# Mutating an antibody Fv against an SMI1/KNR4 family protein

The target is an SMI1/KNR4 family protein from Bacilli.

Target sequence: MNNIDSIMSKYNKQQVSKIKDFLLSEIDSDNIEETIDFVKSNNQEKMGKFQDILYDGGIYSGLFIEGNQYLISSSNRKVLIIDAVSEENGLDKELTRIECSLEDFTFLLRNIKDVLRYEEF

Starting Fv, numbered sequentially along each chain: VH: QVQLVQSGAEVKKPGASVKVSCKAFGYNFEYHLIHWVRQAPGQGLEWVGWIHPRYGITNYAQKFQGRVTMTRDTSISTAYMELSRLRSDDTAVYYCARINGFFRRLDIWGQGTMVTVSS VL: DIQMTQSPSSVSASVGDRVTIACRASESINSRLNWYQQRPGKAPQLLIYAASKLQSGVPSRFSGSGSGTDFTLTINSLQPEDFATYYCQQNFSRSPTFGGGTKLEIK

Computed backbone of the complex, before any changes:
């Protein structure tokens, strides 16, 4: 059984803050299940590294979907969340990218209120 | 209710500039890109560019590079598009529209602003 | 920029007809294609996103299909309110582009 504490404890303070910003920026009640279905439909085996979403000359390459600020890629039952706007402004990839399982991604989107209220220890 | 309300019609001479405003109501303005799309009389839709209201980052169609400037004032939830060195073929209705999420749906559109450029 | 080519540029049809509108991208855009309807004098309205998904409130007589470069909007059993101009739009790149439009007129 997954609960908010067991999932969010996998992430440090900066990552939790980024997850919250991602949810606020991209997800509302009208697009939760549609986003999950899209990610599940595109969660295929990738050649090369899962994190080969490149930023070069203002262009991201690789297989992803893109929203207001964030883009996501999914493969091998994992989801990579990328803060594209922050990367464009020169932030290090270690600060702009979060990897989670497809199961955790689904839980986060279906439990936004609990995630937003989560307090770090 | 979620809506975008644009400034009124403008009549300009060639060589002038125009600044169109787009005020957002009913949602968090900072979290959604604002796109600008124009439509000349009897013609199709043409993308002009977008602005990210939170960061002020912009992306312009190549055709408008050097002539368009998009800005915003987050304190009044308003986006702006300024087009300079106007020509008669800039005569069009200018729409603002917001992006909604990962599917990049332009789900809410302003009513449009007619800009007429004539000598 | 990714170029979007719509065909036909106009079509005449009667209430109750089935109409198919095509849209072709100059390069693969996967399923990142939206369809918009514009009635005379009005702003565009979203019909379909992600090539085939209906926007909330859009009648089921509208459907979209395709992936890669070739896409289709189909309207089954046309109604009087469906006489409008239809635009496809790629959102694969950060610089979206629209097709030239297809005007659907009453025969």
């Amino acid at each position: 059984m997954n609960n908010i504490d067991s999932i969010m404890s996998k992430y440090n303070k900066q990552q939790v803050s980024k997850i919250k910003d991602f949810l606020l920026s991209e997800i509302d009640s009208d697009n939760i299940e549609e986003t999950i279905d899209f990610v599940k439909s595109n969660n295929q085996e990738k050649m090369g590294k899962f994190q080969d979403i490149l930023y070069d000359g203002g262009i991201y390459s690789g297989l992803f979907i893109e929203g207001n600020q964030y883009l996501i890629s999914s493969s091998n039952r994992k989801v990579l969340i990328i803060d594209a706007v922050s990367e464009e402004n020169g932030l290090d990839k270690e600060l702009t990218r979060i990897e989670c399982s497809l199961e955790d991604f689904t839980f986060l989107l279906r439990n936004i209120k609990d995630v937003l209220r989560y307090e770090e220890f | 209710q979620v809506q975008l309300v644009q400034s009124g019609a403008e009549v300009k001479k060639p060589g002038a500039s125009v600044k169109v405003s787009c005020k957002a109501f009913g949602y968090n303005f900072e979290y959604h890109l604002i796109h600008w799309v124009r439509q000349a009389p009897g013609q199709g839709l043409e993308w002009v560019g977008w602005i990210h209201p939170r960061y002020g980052i912009t992306n312009y169609a190549q055709k408008f590079q050097g002539r368009v400037t998009m800005t915003r004032d987050t304190s009044i939830s308003t986006a702006y598009m300024e087009l300079s060195r106007l020509r008669s073929d800039d005569t069009a209705v200018y729409y603002c529209a917001r992006i909604n999420g990962f599917f990049r749906r332009l789900d809410i559109w302003g009513q449009g602003t007619m800009v007429t450029v004539s000598s | 920029d990714i170029q979007m080519t719509q065909s036909p540029s106009s079509v005449s049809a009667s209430v109750g007809d089935r109409v198919t509108i095509a849209c072709r991208a100059s390069e693969s855009i996967n399923s990142r294609l939206n369809w918009y309807q514009q009635r005379p004098g009005k702003a565009p309205q979203l019909l379909i996103y992600a090539a085939s998904k209906l926007q909330s409130g859009v009648p089921s007589r509208f459907s979209g299909s395709g992936s890669g470069t070739d896409f289709t909007l189909t309207i089954n059993s046309l109604q009087p309110e469906d006489f409008a101009t239809y635009y496809c739009q790629q959102n694969f790149s950060r610089s979206p582009t629209f097709g030239g439009g297809t005007k659907l007129e009453i025969k």

All structures here are computed, and every effect on binding is a prediction drawn from them rather than a measurement.

## Round 1. Heavy-chain Tyr31 and light-chain Arg32

Mutating heavy-chain Tyr31 to Gln and light-chain Arg32 to Asn is predicted to make the Fv bind far worse. In the starting design, Tyr31 rests against target Leu24 and Ser25 and makes a backbone hydrogen bond to target Asn68, while Arg32 bonds to the backbone of target Glu66. The mutant cannot be placed reliably on the target, so its contacts are unknown, and neither mutation can be blamed alone. The starting design remains the template, the best design so far.

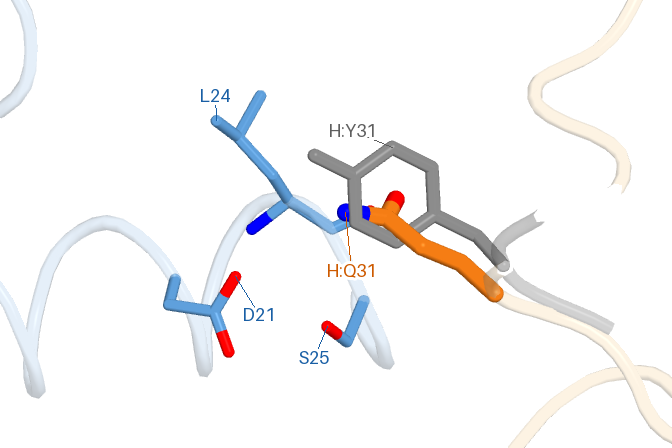
Heavy-chain Tyr31 to Gln is shown near target Asp21, Leu24 and Ser25, with the old side chain gray, the new one orange and target residues blue. These views use one predicted model apiece and draw its polar contacts as dashes; the discussion ignores those that don't recur across predictions.

## Round 2. Heavy-chain His32 and His52

Following mutation of heavy-chain His32 to Lys and His52 to Phe, the complex shows greatly improved predicted binding. Both histidines only graze the target. Lys32 forms a salt bridge with target Asp28, and Phe52 settles against target Asn68, Gln69 and Val85, although heavy-chain Tyr31 loses its backbone bond. Charge pairing and fuller packing are both plausible causes. The two mutations enter the template together.

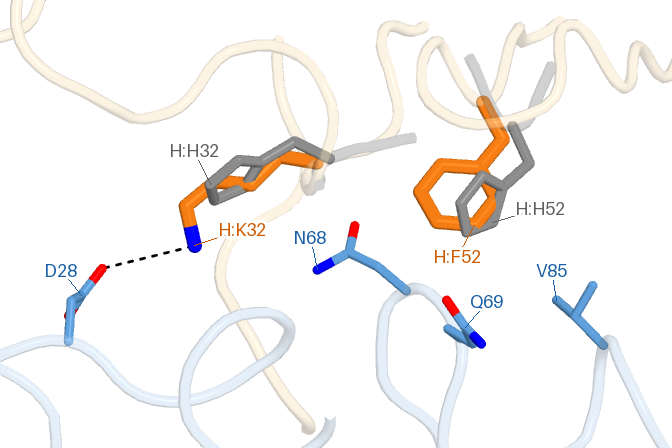
Heavy-chain His52 to Phe and His32 to Lys are shown with target Asp28, Asn68, Gln69 and Val85.

## Round 3. Heavy-chain Ile57 and Phe103

Modelled binding after mutation of heavy-chain Ile57 to Tyr and Phe103 to Leu falls far below the template's. Ile57 merely brushes target Val85, whereas Tyr57 lies against target Val85, Ser86 and Asn89. Leu103 keeps the phenylalanine's partners, target Glu34 and Phe38. However, heavy-chain Leu33 loses its backbone bond to target Asn68, and heavy-chain Phe52 and Arg54 also lose contacts. These disturbances may outweigh the added packing, and neither mutation is kept.

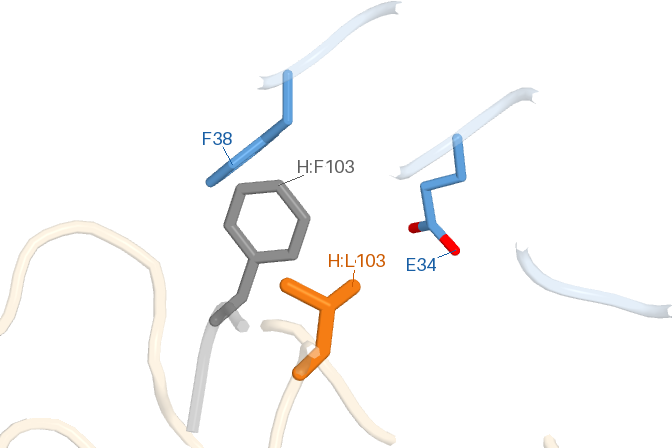
Heavy-chain Phe103 to Leu is shown beside target Glu34 and Phe38.

## Round 4. Heavy-chain Phe102

Mutating heavy-chain Phe102 to Leu is predicted to make the Fv bind better. This CDR-H3 residue occupies a largely hydrophobic site that includes target Phe22, Ile65 and Ile72. Leucine keeps those partners, exchanges target Gly67 and Tyr70 for Ile27 and Thr35, and gains backbone hydrogen bonding with target Glu26. The smaller side chain probably lets the loop sit more favorably, even though heavy-chain Lys32 and Arg104 lose salt bridges. Leu102 joins the template.

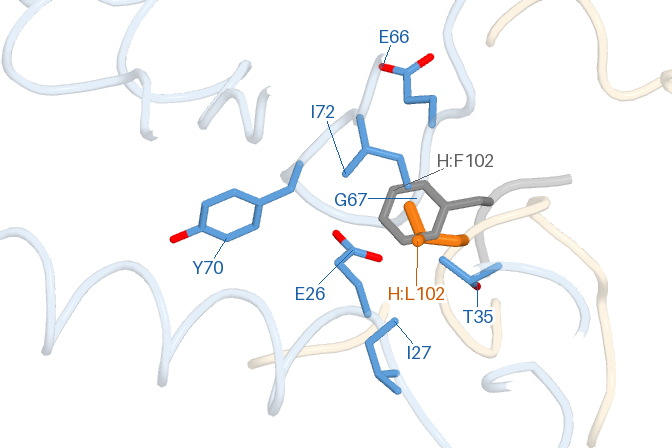
Heavy-chain Phe102 to Leu is shown among target Glu26, Ile27, Thr35, Glu66, Gly67, Tyr70 and Ile72.

## Round 5. Heavy-chain Gly101

Following mutation of heavy-chain Gly101 to Asp, predicted binding is essentially unchanged. Glycine makes only glancing contacts, while aspartate hydrogen-bonds to target Asn31. Heavy-chain Arg104 and Arg105 gain salt bridges, but neighboring Leu102 and Phe103 give up some backbone bonding. The gains and losses appear to cancel, and the template retains glycine.

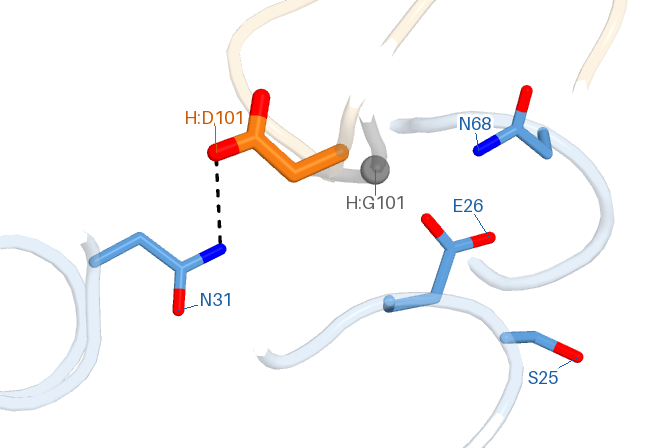
Heavy-chain Gly101 to Asp is shown with target Ser25, Glu26, Asn31 and Asn68.

## Round 6. Light-chain Lys53 and Ser56

Computed binding after mutation of light-chain Lys53 to Asn and Ser56 to Arg moves neither up nor down appreciably. In CDR-L2, Asn53 gives up the lysine's packing against target Glu34, while Arg56 forms a salt bridge with target Asp30, which serine scarcely reaches. The effects may offset each other, or both may be small. The template stands.

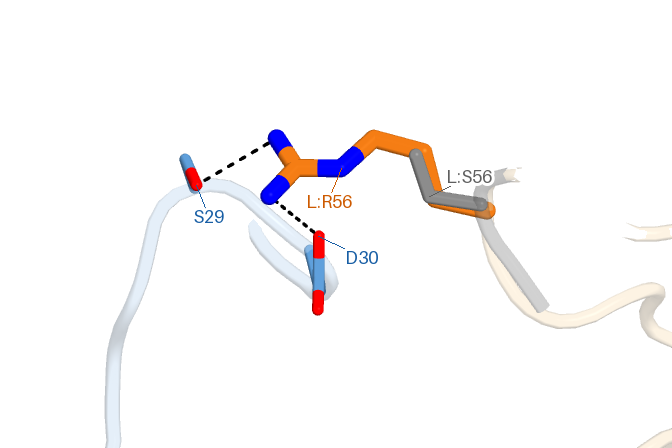
Light-chain Ser56 to Arg is shown near target Ser29 and Asp30.

## Round 7. Heavy-chain Tyr31 and light-chain Tyr49

Mutating heavy-chain Tyr31 to Arg and light-chain Tyr49 to His is expected to make the Fv bind better. Arg31 replaces a hydrogen bond to target Asp21 with a salt bridge and still lies against target Leu24 and Ser25, as suits a long side chain with a charged tip. In the framework, His49 hydrogen-bonds to target Glu34, where the template's tyrosine only packs. Either could account for the gain, and both are carried forward.

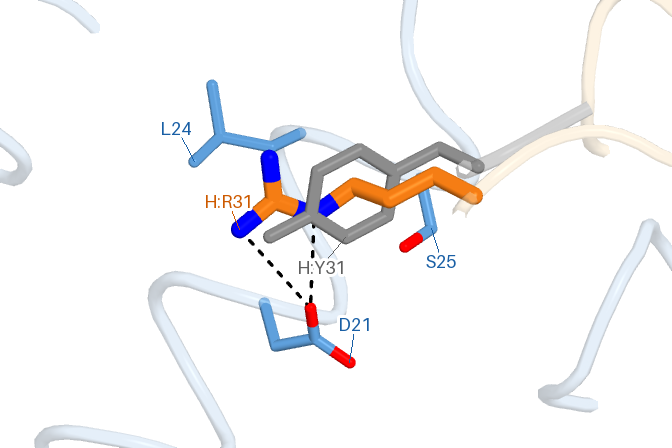
Heavy-chain Tyr31 to Arg is shown with target Asp21, Leu24 and Ser25.

## Round 8. Heavy-chain Leu102 and light-chain His49

Following reversion of heavy-chain Leu102 to Phe and light-chain His49 to Tyr, the complex shows impaired predicted binding. Tyr49 preserves the hydrogen bond to target Glu34. Phe102, however, lacks leucine's backbone bonding with target Glu26 and its packing against target Ile27 and Thr35. The contacts point toward position 102, although a paired change cannot establish this. Both reversions are discarded.

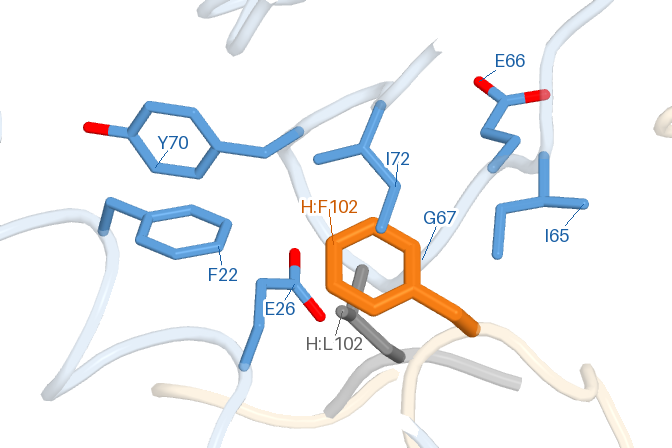
Heavy-chain Leu102 to Phe is shown among target Phe22, Glu26, Ile65, Glu66, Gly67, Tyr70 and Ile72.

## Round 9. Heavy-chain Gly101

Modelled binding after mutation of heavy-chain Gly101 to Lys drops steeply. Lysine adds packing against target Glu26, Ile27 and Asp28, while heavy-chain Arg31 and Ile99 cease to pack against target Ser25 and Asn68, respectively. Since aspartate is tolerated here, glycine itself is not essential. The longer lysine may crowd the loop despite its acidic surroundings, though the contacts do not fully explain so large a loss. Gly101 stays.

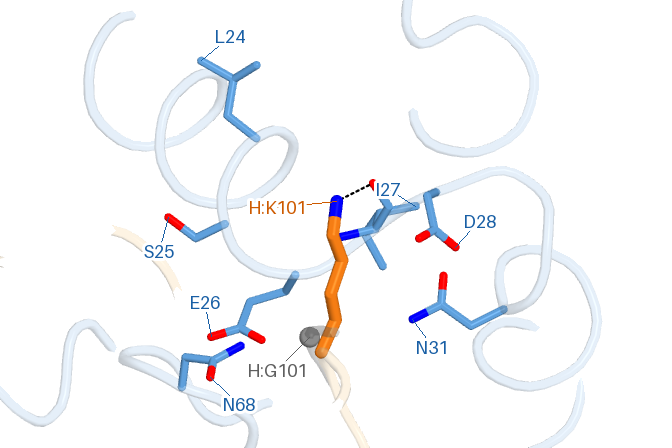
Heavy-chain Gly101 to Lys is shown with target Leu24 through Asp28, Asn31 and Asn68.

## Round 10. Heavy-chain Phe52 and Arg54

Mutating heavy-chain Phe52 to Ile and Arg54 to Phe is predicted to make the Fv bind far worse. Ile52 still meets target Val85 but no longer Gln69. Phe54 finds no stable partner, forfeiting arginine's salt bridge with target Asp21 and hydrogen bond to target Gln69. CDR-H2 thus loses both packing and charge pairing, either of which may matter. The template is unchanged.

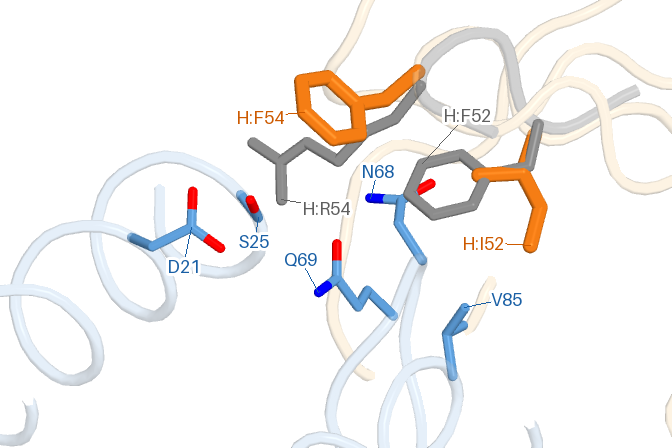
Heavy-chain Phe52 to Ile and Arg54 to Phe are shown with target Asp21, Ser25, Asn68, Gln69 and Val85.

## Round 11. Heavy-chain Leu102

Following mutation of heavy-chain Leu102 to Phe alone, the complex shows weaker computed binding. The ring touches all of leucine's partners, this time including target Ile27 and Thr35, and adds target Gly67, Tyr70 and Leu71. Yet backbone bonding with target Glu26 again disappears. Taken with rounds 4 and 8, this suggests that backbone fit matters more here than breadth of packing. Leucine is retained.

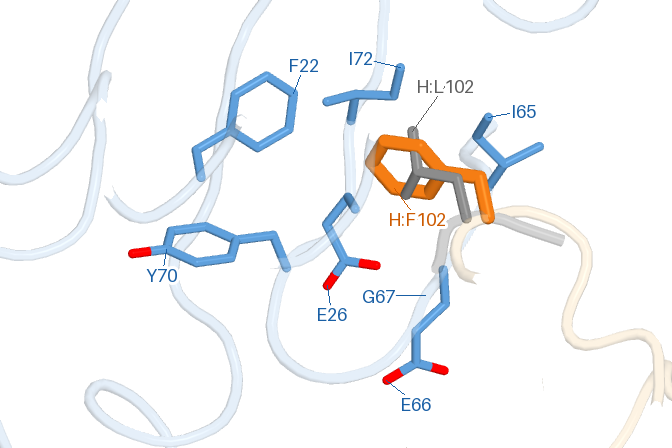
Heavy-chain Leu102 to Phe is shown against target Phe22, Glu26, Ile65, Glu66, Gly67, Tyr70 and Ile72.

## Round 12. Light-chain Ser56

Predicted binding after mutation of light-chain Ser56 to Thr stays about level with the template's. Threonine turns a marginal contact with target Asp30 into a hydrogen bond. As with arginine in round 6, engaging that aspartate from this position seems to bring little, perhaps because water competes for it. Serine remains.

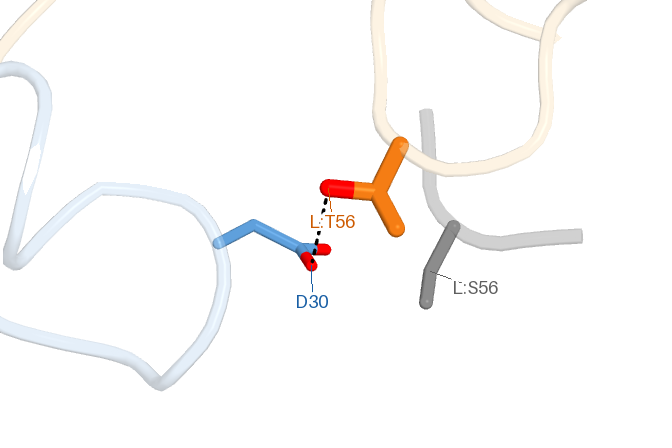
Light-chain Ser56 to Thr is shown beside target Asp30.

## Round 13. Light-chain Ser93

Mutating light-chain Ser93 to Lys makes no clear difference to predicted binding. Neither residue holds a lasting contact with the target from this CDR-L3 position, and some packing lost elsewhere has no evident cost. Positive charge without a partner appears not to help, even against an acidic target, and the mutation is dropped.

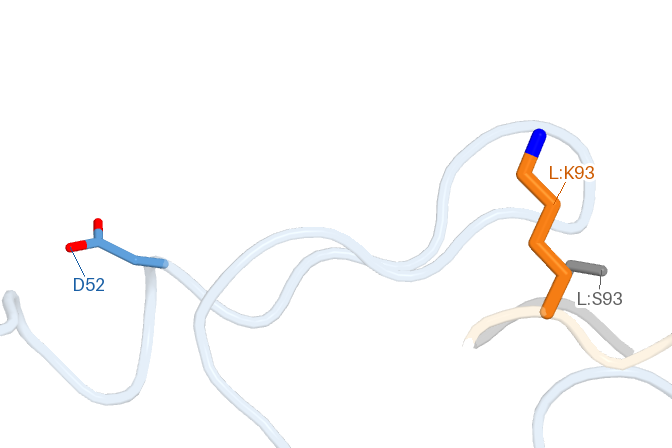
Light-chain Ser93 to Lys is shown with target Asp52.

## Round 14. Heavy-chain Tyr55 and light-chain Asn30

Following mutation of heavy-chain Tyr55 to Leu and light-chain Asn30 to Phe, modelled binding is about the same. Leu55 still rests on target Val85 but cannot make tyrosine's hydrogen bond to target Gln69. Phe30 reaches target Glu45, whereas asparagine has no stable partner. This contact and new hydrogen bonds elsewhere may compensate for the loss. Neither mutation is adopted.

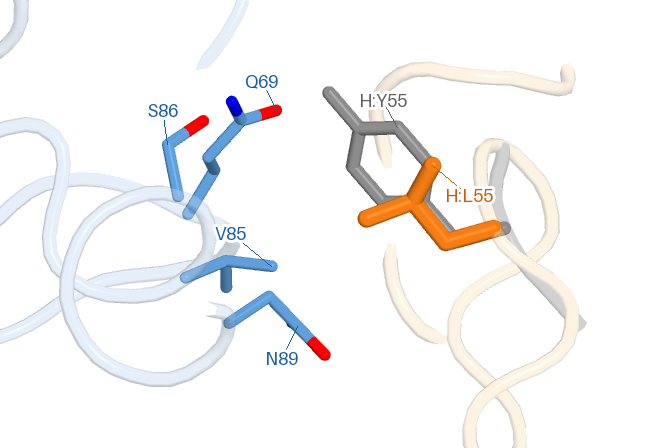
Heavy-chain Tyr55 to Leu is shown with target Gln69, Val85, Ser86 and Asn89.

## The final design and the target's preferences

The best design is the template from round 7, predicted to bind far better than the starting Fv. It carries heavy-chain Tyr31 to Arg, His32 to Lys, His52 to Phe and Phe102 to Leu, together with light-chain Tyr49 to His.

Final sequence: VH: QVQLVQSGAEVKKPGASVKVSCKAFGYNFERKLIHWVRQAPGQGLEWVGWIFPRYGITNYAQKFQGRVTMTRDTSISTAYMELSRLRSDDTAVYYCARINGLFRRLDIWGQGTMVTVSS VL: DIQMTQSPSSVSASVGDRVTIACRASESINSRLNWYQQRPGKAPQLLIHAASKLQSGVPSRFSGSGSGTDFTLTINSLQPEDFATYYCQQNFSRSPTFGGGTKLEIK

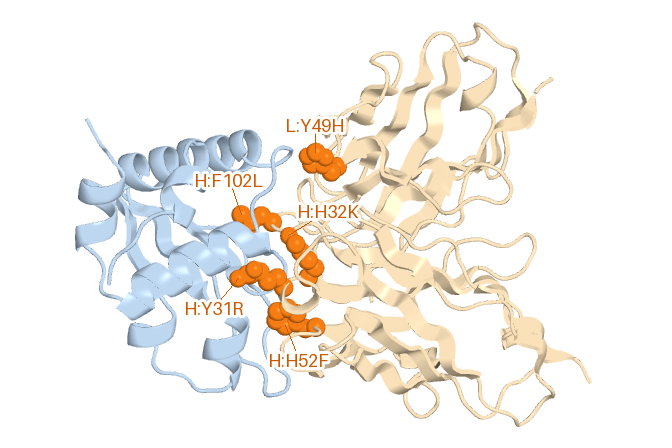
The final complex is shown with the target pale blue, the Fv pale orange and side chains that differ from the start as orange spheres.

The predictions favor an interface centered on CDR-H3. Heavy-chain position 102 prefers leucine to phenylalanine, apparently because it meets target Phe22, Ile65 and Ile72 while allowing backbone bonding with target Glu26. This is the only gain traced to a single mutation. Beside it, heavy-chain Phe103 lies against target Glu34, Thr35 and Ile65. In CDR-H2, heavy-chain Phe52 and Tyr55 cover target Gln69 and Val85, though leucine at 55 is tolerated in a paired change.

Around this core, the models favor basic side chains with specific acidic partners. Heavy-chain Arg31 and Arg54 pair with target Asp21, heavy-chain Arg105 with target Asp28 and Glu34, and light-chain Arg94 with target Glu66 and Glu88. Heavy-chain Lys32 and light-chain Arg32 hydrogen-bond to the target's backbone, and light-chain His49 to target Glu34.

The predictions argue against lysine at heavy-chain 101, where glycine or aspartate is accepted, and against the paired mutations of rounds 1, 3 and 10, whose individual effects remain unresolved. The substitutions tried at light-chain 56 and 93 offer no computed benefit. Extra contacts alone are a poor guide to predicted affinity for this target, especially when they displace the backbone hydrogen bonds of CDR-H3.